The target is NADH dehydrogenase [ubiquinone] 1 alpha subcomplex subunit MCI4 from Candida albicans.

Target sequence: MRFTPILRQIPKLKLSEVLVKAGDGVPTGLAGIYKHPNPRPALVTLYNETLKTLKENFPADSVYRQSTEALTQNRLMIVESEEIVENIENQIGGGLIEEIVIQAADELSLASQLGGLKVWEELEEKPLDDQWVYFGKKI

Starting minibinder: SEALRRLARWVARDIAKVRSLSEIDAFVDRVLDRYERIKPLSPGKRAYLRSALRRIARAIYSFQKNIPGSDSPEATRKMRSEVVPIIVKFLRAN

In silico complex, binder last:
């Protein structure tokens, strides 16, 4: 397995470069998965973009934001601290590093969709418990 | 949009039955079964929505596991009240 470890800094890929193009992002990520030439830089890009998306589009007290940030920050730490891909795979789980890249891209896509829907703006129908009306519960 | 408001009220009641991550898949399936009364889904569309809803609900329910102070009744109510509008808006858009 190829490593491109830079202890302090991993080169970043452009967002357009994070998925392998042999068939334009295989949705299932199983048979036909292609080796990723730069999986660690791809993951750093995807996780940082996810954190940016959450910060920009979700209130700080959102449960979804807080939980997804915690998971993403932990995974980013693993990718930045582990030079050996197998150690990343074992600590994150989810299969091969190529599958983990696809999963990270899928999570960014979902976070972006939810952010674009403005899911934290008022619903046309009020929440079920009026203790959410406001004030002091949202930061 | 009247049908979606009814769905939101139903989801809010049904989410109260979900106590752990192990119950998320069944909850998502019940939500989609109810949603299909409003909008028929192809098998492929249902599978896509199931995957997305499962990830949303699991992220929210992982909050209690991963974030200090998240096991209070207040945090639990916030968690449950947040998931309903997310699911409904996501289904409406897709």

Every structure and outcome here is a computed prediction, not a laboratory measurement.

The first variant is Arg77Gln/Pro85Ala, in the binder's helix 4. Arg77 has no steady partner, while Pro85 rests on target Leu123. In a word, predicted binding is worse. Gln77 reaches target Phe135 and Ala85 adds target Glu122, but the binder shifts and its Arg55 loses a salt bridge to target Glu107, which may outweigh those additions.

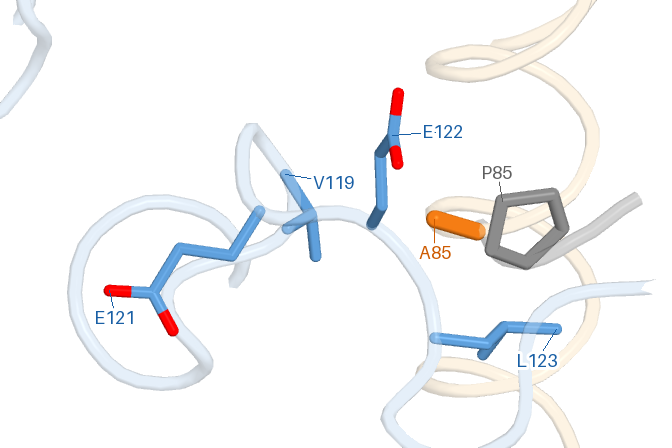
Pro85Ala beside target Glu122 and Leu123, with the old side chain gray, the new one orange and target residues blue. Here and below, any dashes link polar atoms that lie close in one sampled model; only those that persist from model to model count as bonds in the text.

In Ala8Ile/Glu82Met, Ala8 starts without a stable contact, whereas Glu82 hydrogen-bonds to the target's Ser62 and the backbone of its Val63 and Tyr64. Think of this pair as a downgrade to predicted binding. Ile8 finds target Pro127, and Met82 retains only a contact with target Val63. The missing hydrogen bonds may contribute, though either mutation could cause the accompanying change in pose.

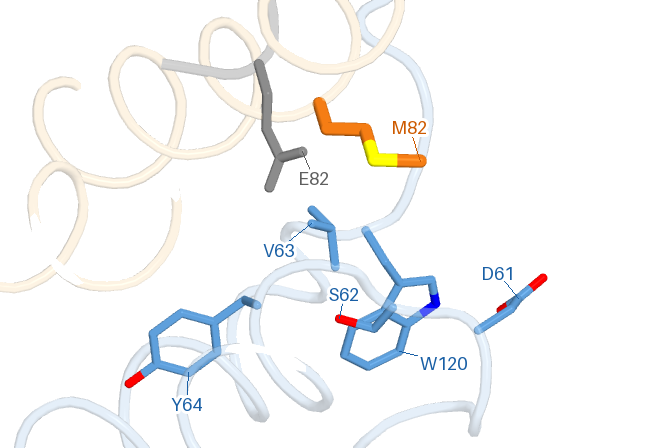
Glu82Met with target Ser62, Val63, Tyr64 and Trp120.

Ser62Glu/Ile67Ala/Arg77Ala changes binder residues that do little beyond Ser62 grazing target Ser67. Predicted affinity is maintained. None of the replacements holds a steady contact, which probably explains the tolerance.

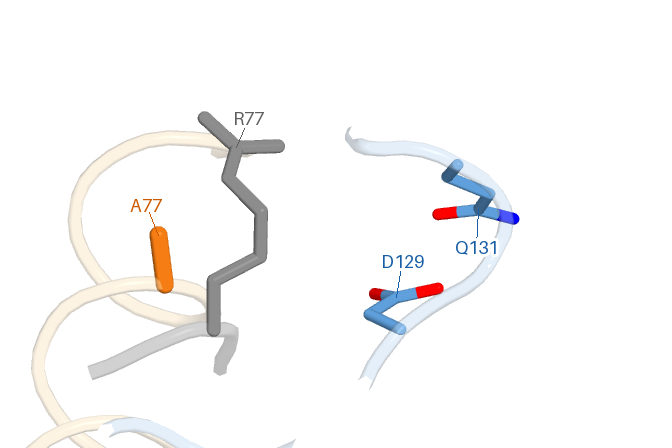
Arg77Ala with target Asp129 and Gln131.

Lys78Arg/Glu82Thr replaces the lysine that salt-bridges target Asp61, along with the hydrogen-bonding glutamate. The modeled complex suggests that binding is essentially unchanged from the parent sequence. The binder moves, Arg78 has no lasting partner, and Thr82 touches only target Val63. New hydrogen bonds from the binder's N-terminus to target Glu125 and Gln131 may compensate, so the Glu82 network does not look indispensable.

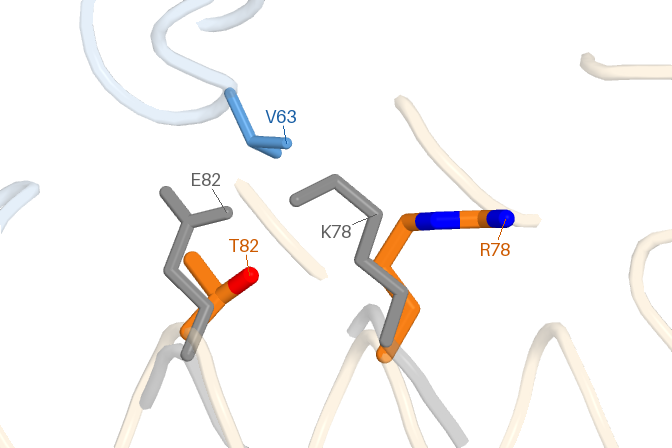
Lys78Arg/Glu82Thr with target Val63, the old binder superimposed on the new pose.

In Arg5Tyr/Pro85Leu, the helix 1 arginine only brushes target Glu125, and the proline sits against target Leu123. The pair is predicted to be binding-neutral. Tyr5 hydrogen-bonds to target Gln131, and Leu85 spreads across target Val119, Leu123 and Trp132. The contacts do not explain why this extra packing brings no benefit.

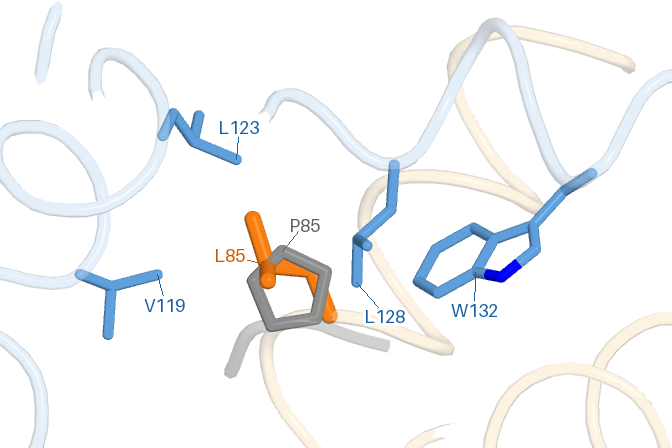
Pro85Leu with target Val119, Leu123, Leu128 and Trp132.

Arg55Phe/Ile56Met alters helix 3, where Arg55 pairs with target Glu107 and hydrogen-bonds to the target's Asp106 backbone, and Ile56 lies against target Leu110 and Leu114. The computed affinity trails that of the parent sequence. Met56 keeps both leucines, while Phe55 lies over target Gln103, Asp106 and Glu107. I suspect this acidic patch prefers a positive charge to an aromatic ring, although the methionine could share the blame.

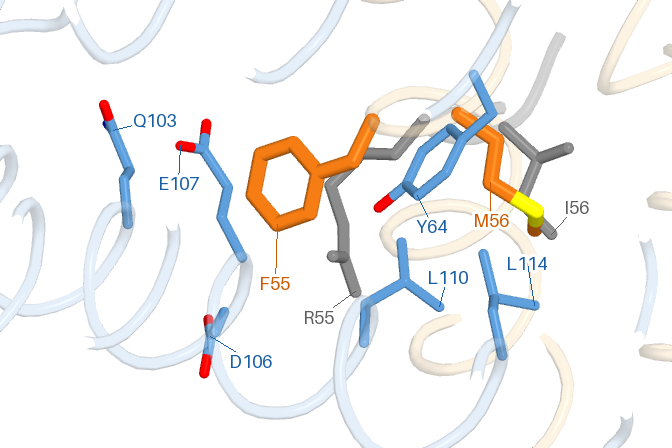
Arg55Phe/Ile56Met with target Asp106, Glu107, Leu110 and Leu114.

Ser81Ala/Pro85Ala replaces helix 4 residues that touch target Trp132 and Leu123, respectively. My one-word summary of the prediction is better, and this becomes the parent sequence. Ala85 keeps the leucine, Ala81 lets go of the tryptophan, and binder Ile56 and Phe63 gain target Tyr64 and Ala70, respectively. Alanine favors a helix more than serine or proline does, so a steadier helix 4 is plausible. Still, Pro85Ala fared worse alongside Arg77Gln and cannot take the credit alone.

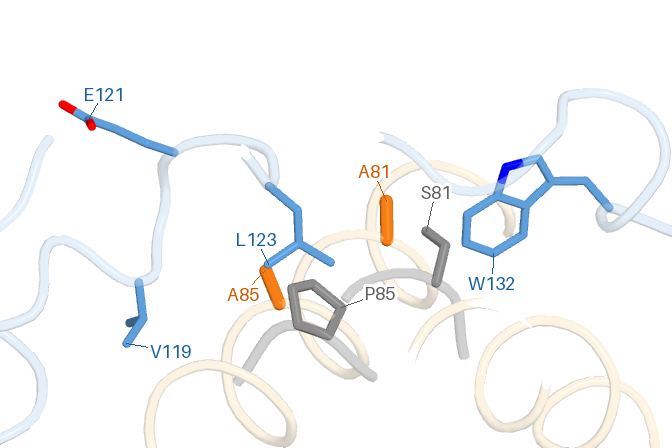
Ser81Ala/Pro85Ala with target Val119, Leu123 and Trp132.

Next is Ala59Thr/Lys89Glu. Ala59 skims target Ser67, while Lys89 hydrogen-bonds to the target backbone at Lys118 and Glu121. Consider this a downgrade in modeled binding. Thr59 engages target Tyr64 and Ser67, but Glu89 loses the lysine's hydrogen bonds and sits near target Glu122. Charge repulsion may contribute, as may a shift that breaks the salt bridge from binder Arg55.

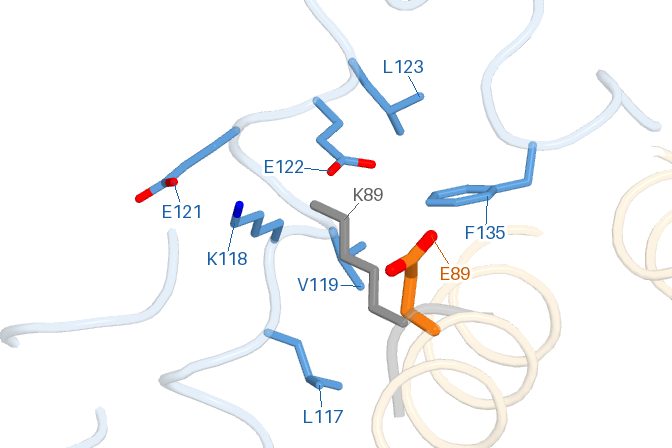
Lys89Glu with target Lys118, Val119, Glu121 and Glu122.

Lys89Glu/Asn94Gln replaces the same lysine together with the terminal asparagine, which scarcely reaches target Gln113. Expected affinity holds steady. Gln94 remains marginal, and Glu89 again sits near target Glu122. The charge reversal thus seems tolerable, and the previous loss may reflect its combination with Thr59.

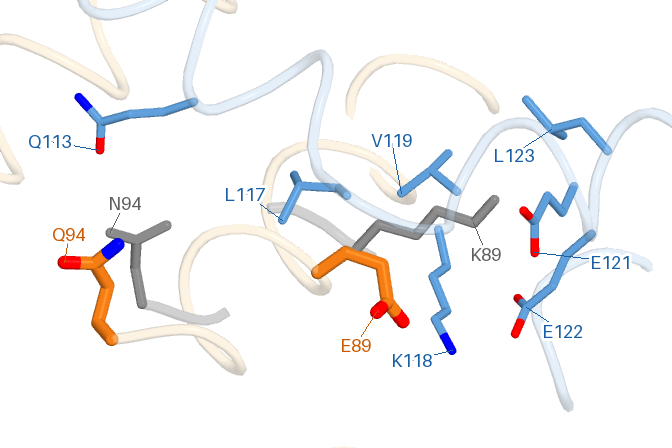
Lys89Glu/Asn94Gln with target Gln113, Val119 and Glu122.

In Phe63Trp/Lys65Gln/Arg80Ser, only Phe63 starts in steady contact, against target Gln66, Ser67 and Ala70. The modeled complex suggests no real change in binding. Trp63 exchanges target Ala70 for target Val63, apparently an even trade, and the other replacements stay off the interface.

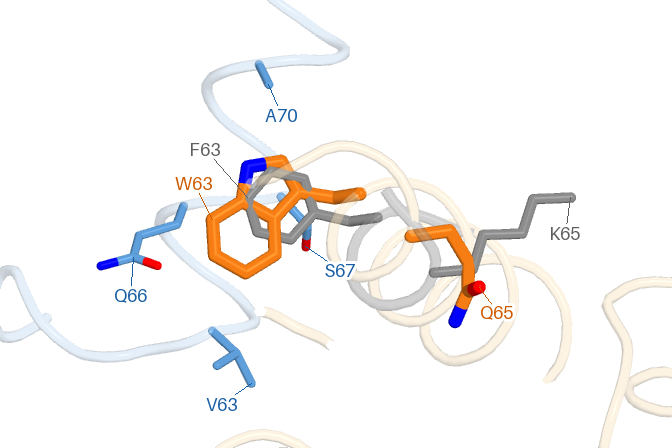
Phe63Trp/Lys65Gln with target Val63, Gln66, Ser67 and Ala70.

Ala8Arg/Lys89Ala/Phe90Leu changes a peripheral alanine, the backbone-binding lysine, and a phenylalanine seated on target Leu110, Gln113 and Leu114. It is a slight loss for predicted binding. Arg8 grazes target Glu122, Ala89 meets target Leu117, and Leu90 adds that leucine to the phenylalanine's partners. The smaller side chains may fill the surface less well, but no single cause stands out.

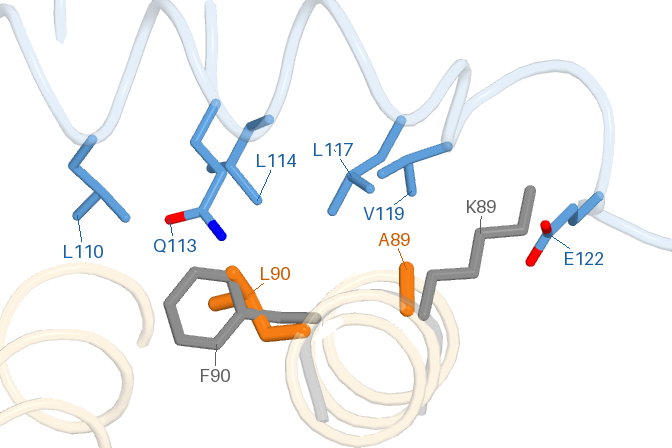
Lys89Ala/Phe90Leu with target Leu110, Leu114, Leu117 and Val119, the old binder superimposed on the new pose.

With Ile38Met/Ala47Arg/Ala59Thr, the only existing contact is the light touch of Ala59 on target Ser67. The computed affinity slightly exceeds that of the parent sequence, and all three mutations carry forward. Thr59 settles against that serine as the pose adjusts, while Met38 and Arg47 have no steady partners. Closer packing could help, but Thr59 also appeared in a losing variant, so context or indirect effects probably matter.

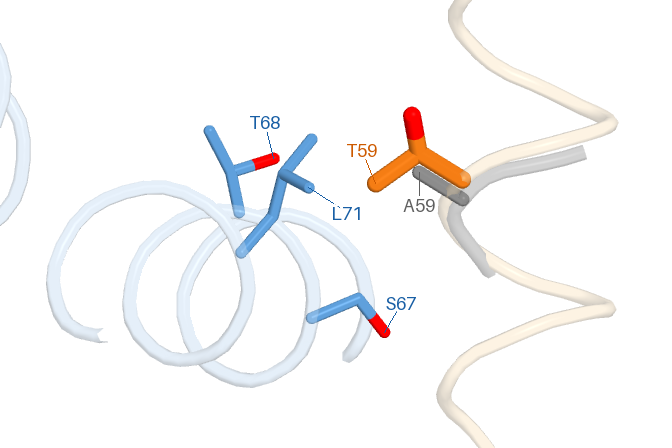
Ala59Thr with target Ser67, Thr68 and Leu71.

Thr59Pro/Phe63Trp replaces that threonine and the phenylalanine, which now lies on target Ser67, Ala70 and Leu71. Summed up in a word, the prediction is better, making this the parent sequence. Both new residues meet target Val63, Pro59 keeps target Ser67, and Trp63 hydrogen-bonds to target Gln66. The binder also resettles, bringing its Arg58 onto target Thr68 and Leu71. Proline usually disrupts helices, but here it may reshape helix 3 usefully. Since an earlier variant containing Trp63 was neutral, I suspect the proline or the pairing.

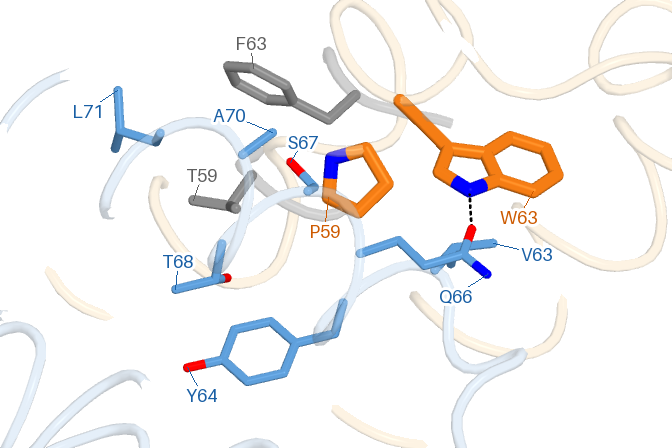
Thr59Pro/Phe63Trp with target Val63, Gln66, Ser67 and Leu71.

In Arg58Thr/Asn94Leu, the arginine hydrogen-bonds to target Thr68, lies along target Leu71 and salt-bridges target Glu107, while the asparagine now hydrogen-bonds to target Gln113. Think of this as a large downgrade to predicted binding. Neither replacement holds a contact, and binder Ala52 and Ile56 come away from target Leu110. The polar links probably keep the hydrophobic face in register, though their separate contributions are unresolved.

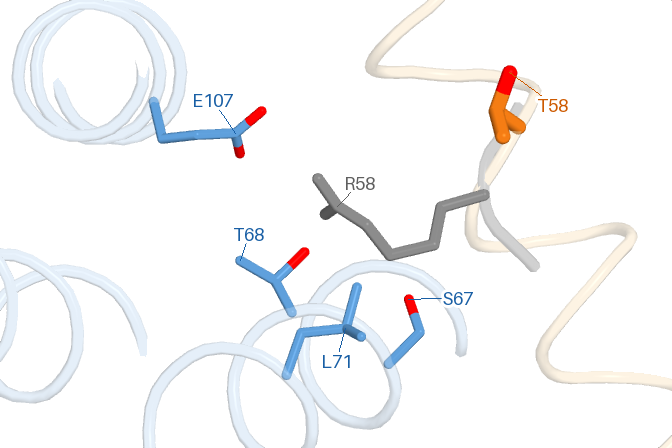
Arg58Thr with target Ser67, Thr68, Leu71 and Glu107.

The best design carries Ile38Met/Ala47Arg/Ala59Pro/Phe63Trp/Ser81Ala/Pro85Ala relative to the start. It is predicted to bind far better, with a confidently modeled interface.

Final sequence: SEALRRLARWVARDIAKVRSLSEIDAFVDRVLDRYERMKPLSPGKRRYLRSALRRIARPIYSWQKNIPGSDSPEATRKMRAEVVAIIVKFLRAN

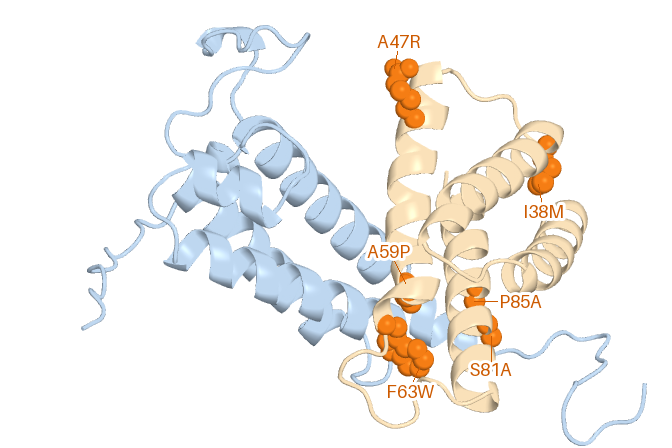
The final complex, with the target pale blue, the binder pale orange and side chains that differ from the start as orange spheres.

The predictions favor a hydrophobic face on binder helices 3 and 4, with Ala52, Ile56, Ile86, Phe90 and Ala93 covering the target patch around Leu110, Leu114 and Leu117. Binder Pro59, Trp63 and Met79 gather around target Val63, and alanines at binder positions 81 and 85 are favored as a pair.

Around that face, they favor binder arginines at 55 and 58 facing target Glu107, and hydrogen-bonding side chains such as Asn94. Binder Glu82 and Lys89 engage the target backbone, although each can be replaced in some combinations. The changes to avoid are those that strip the arginines' polar contacts, and added contacts with the target's C-terminal tail should not be mistaken for progress, since they repeatedly appear without improving predicted binding.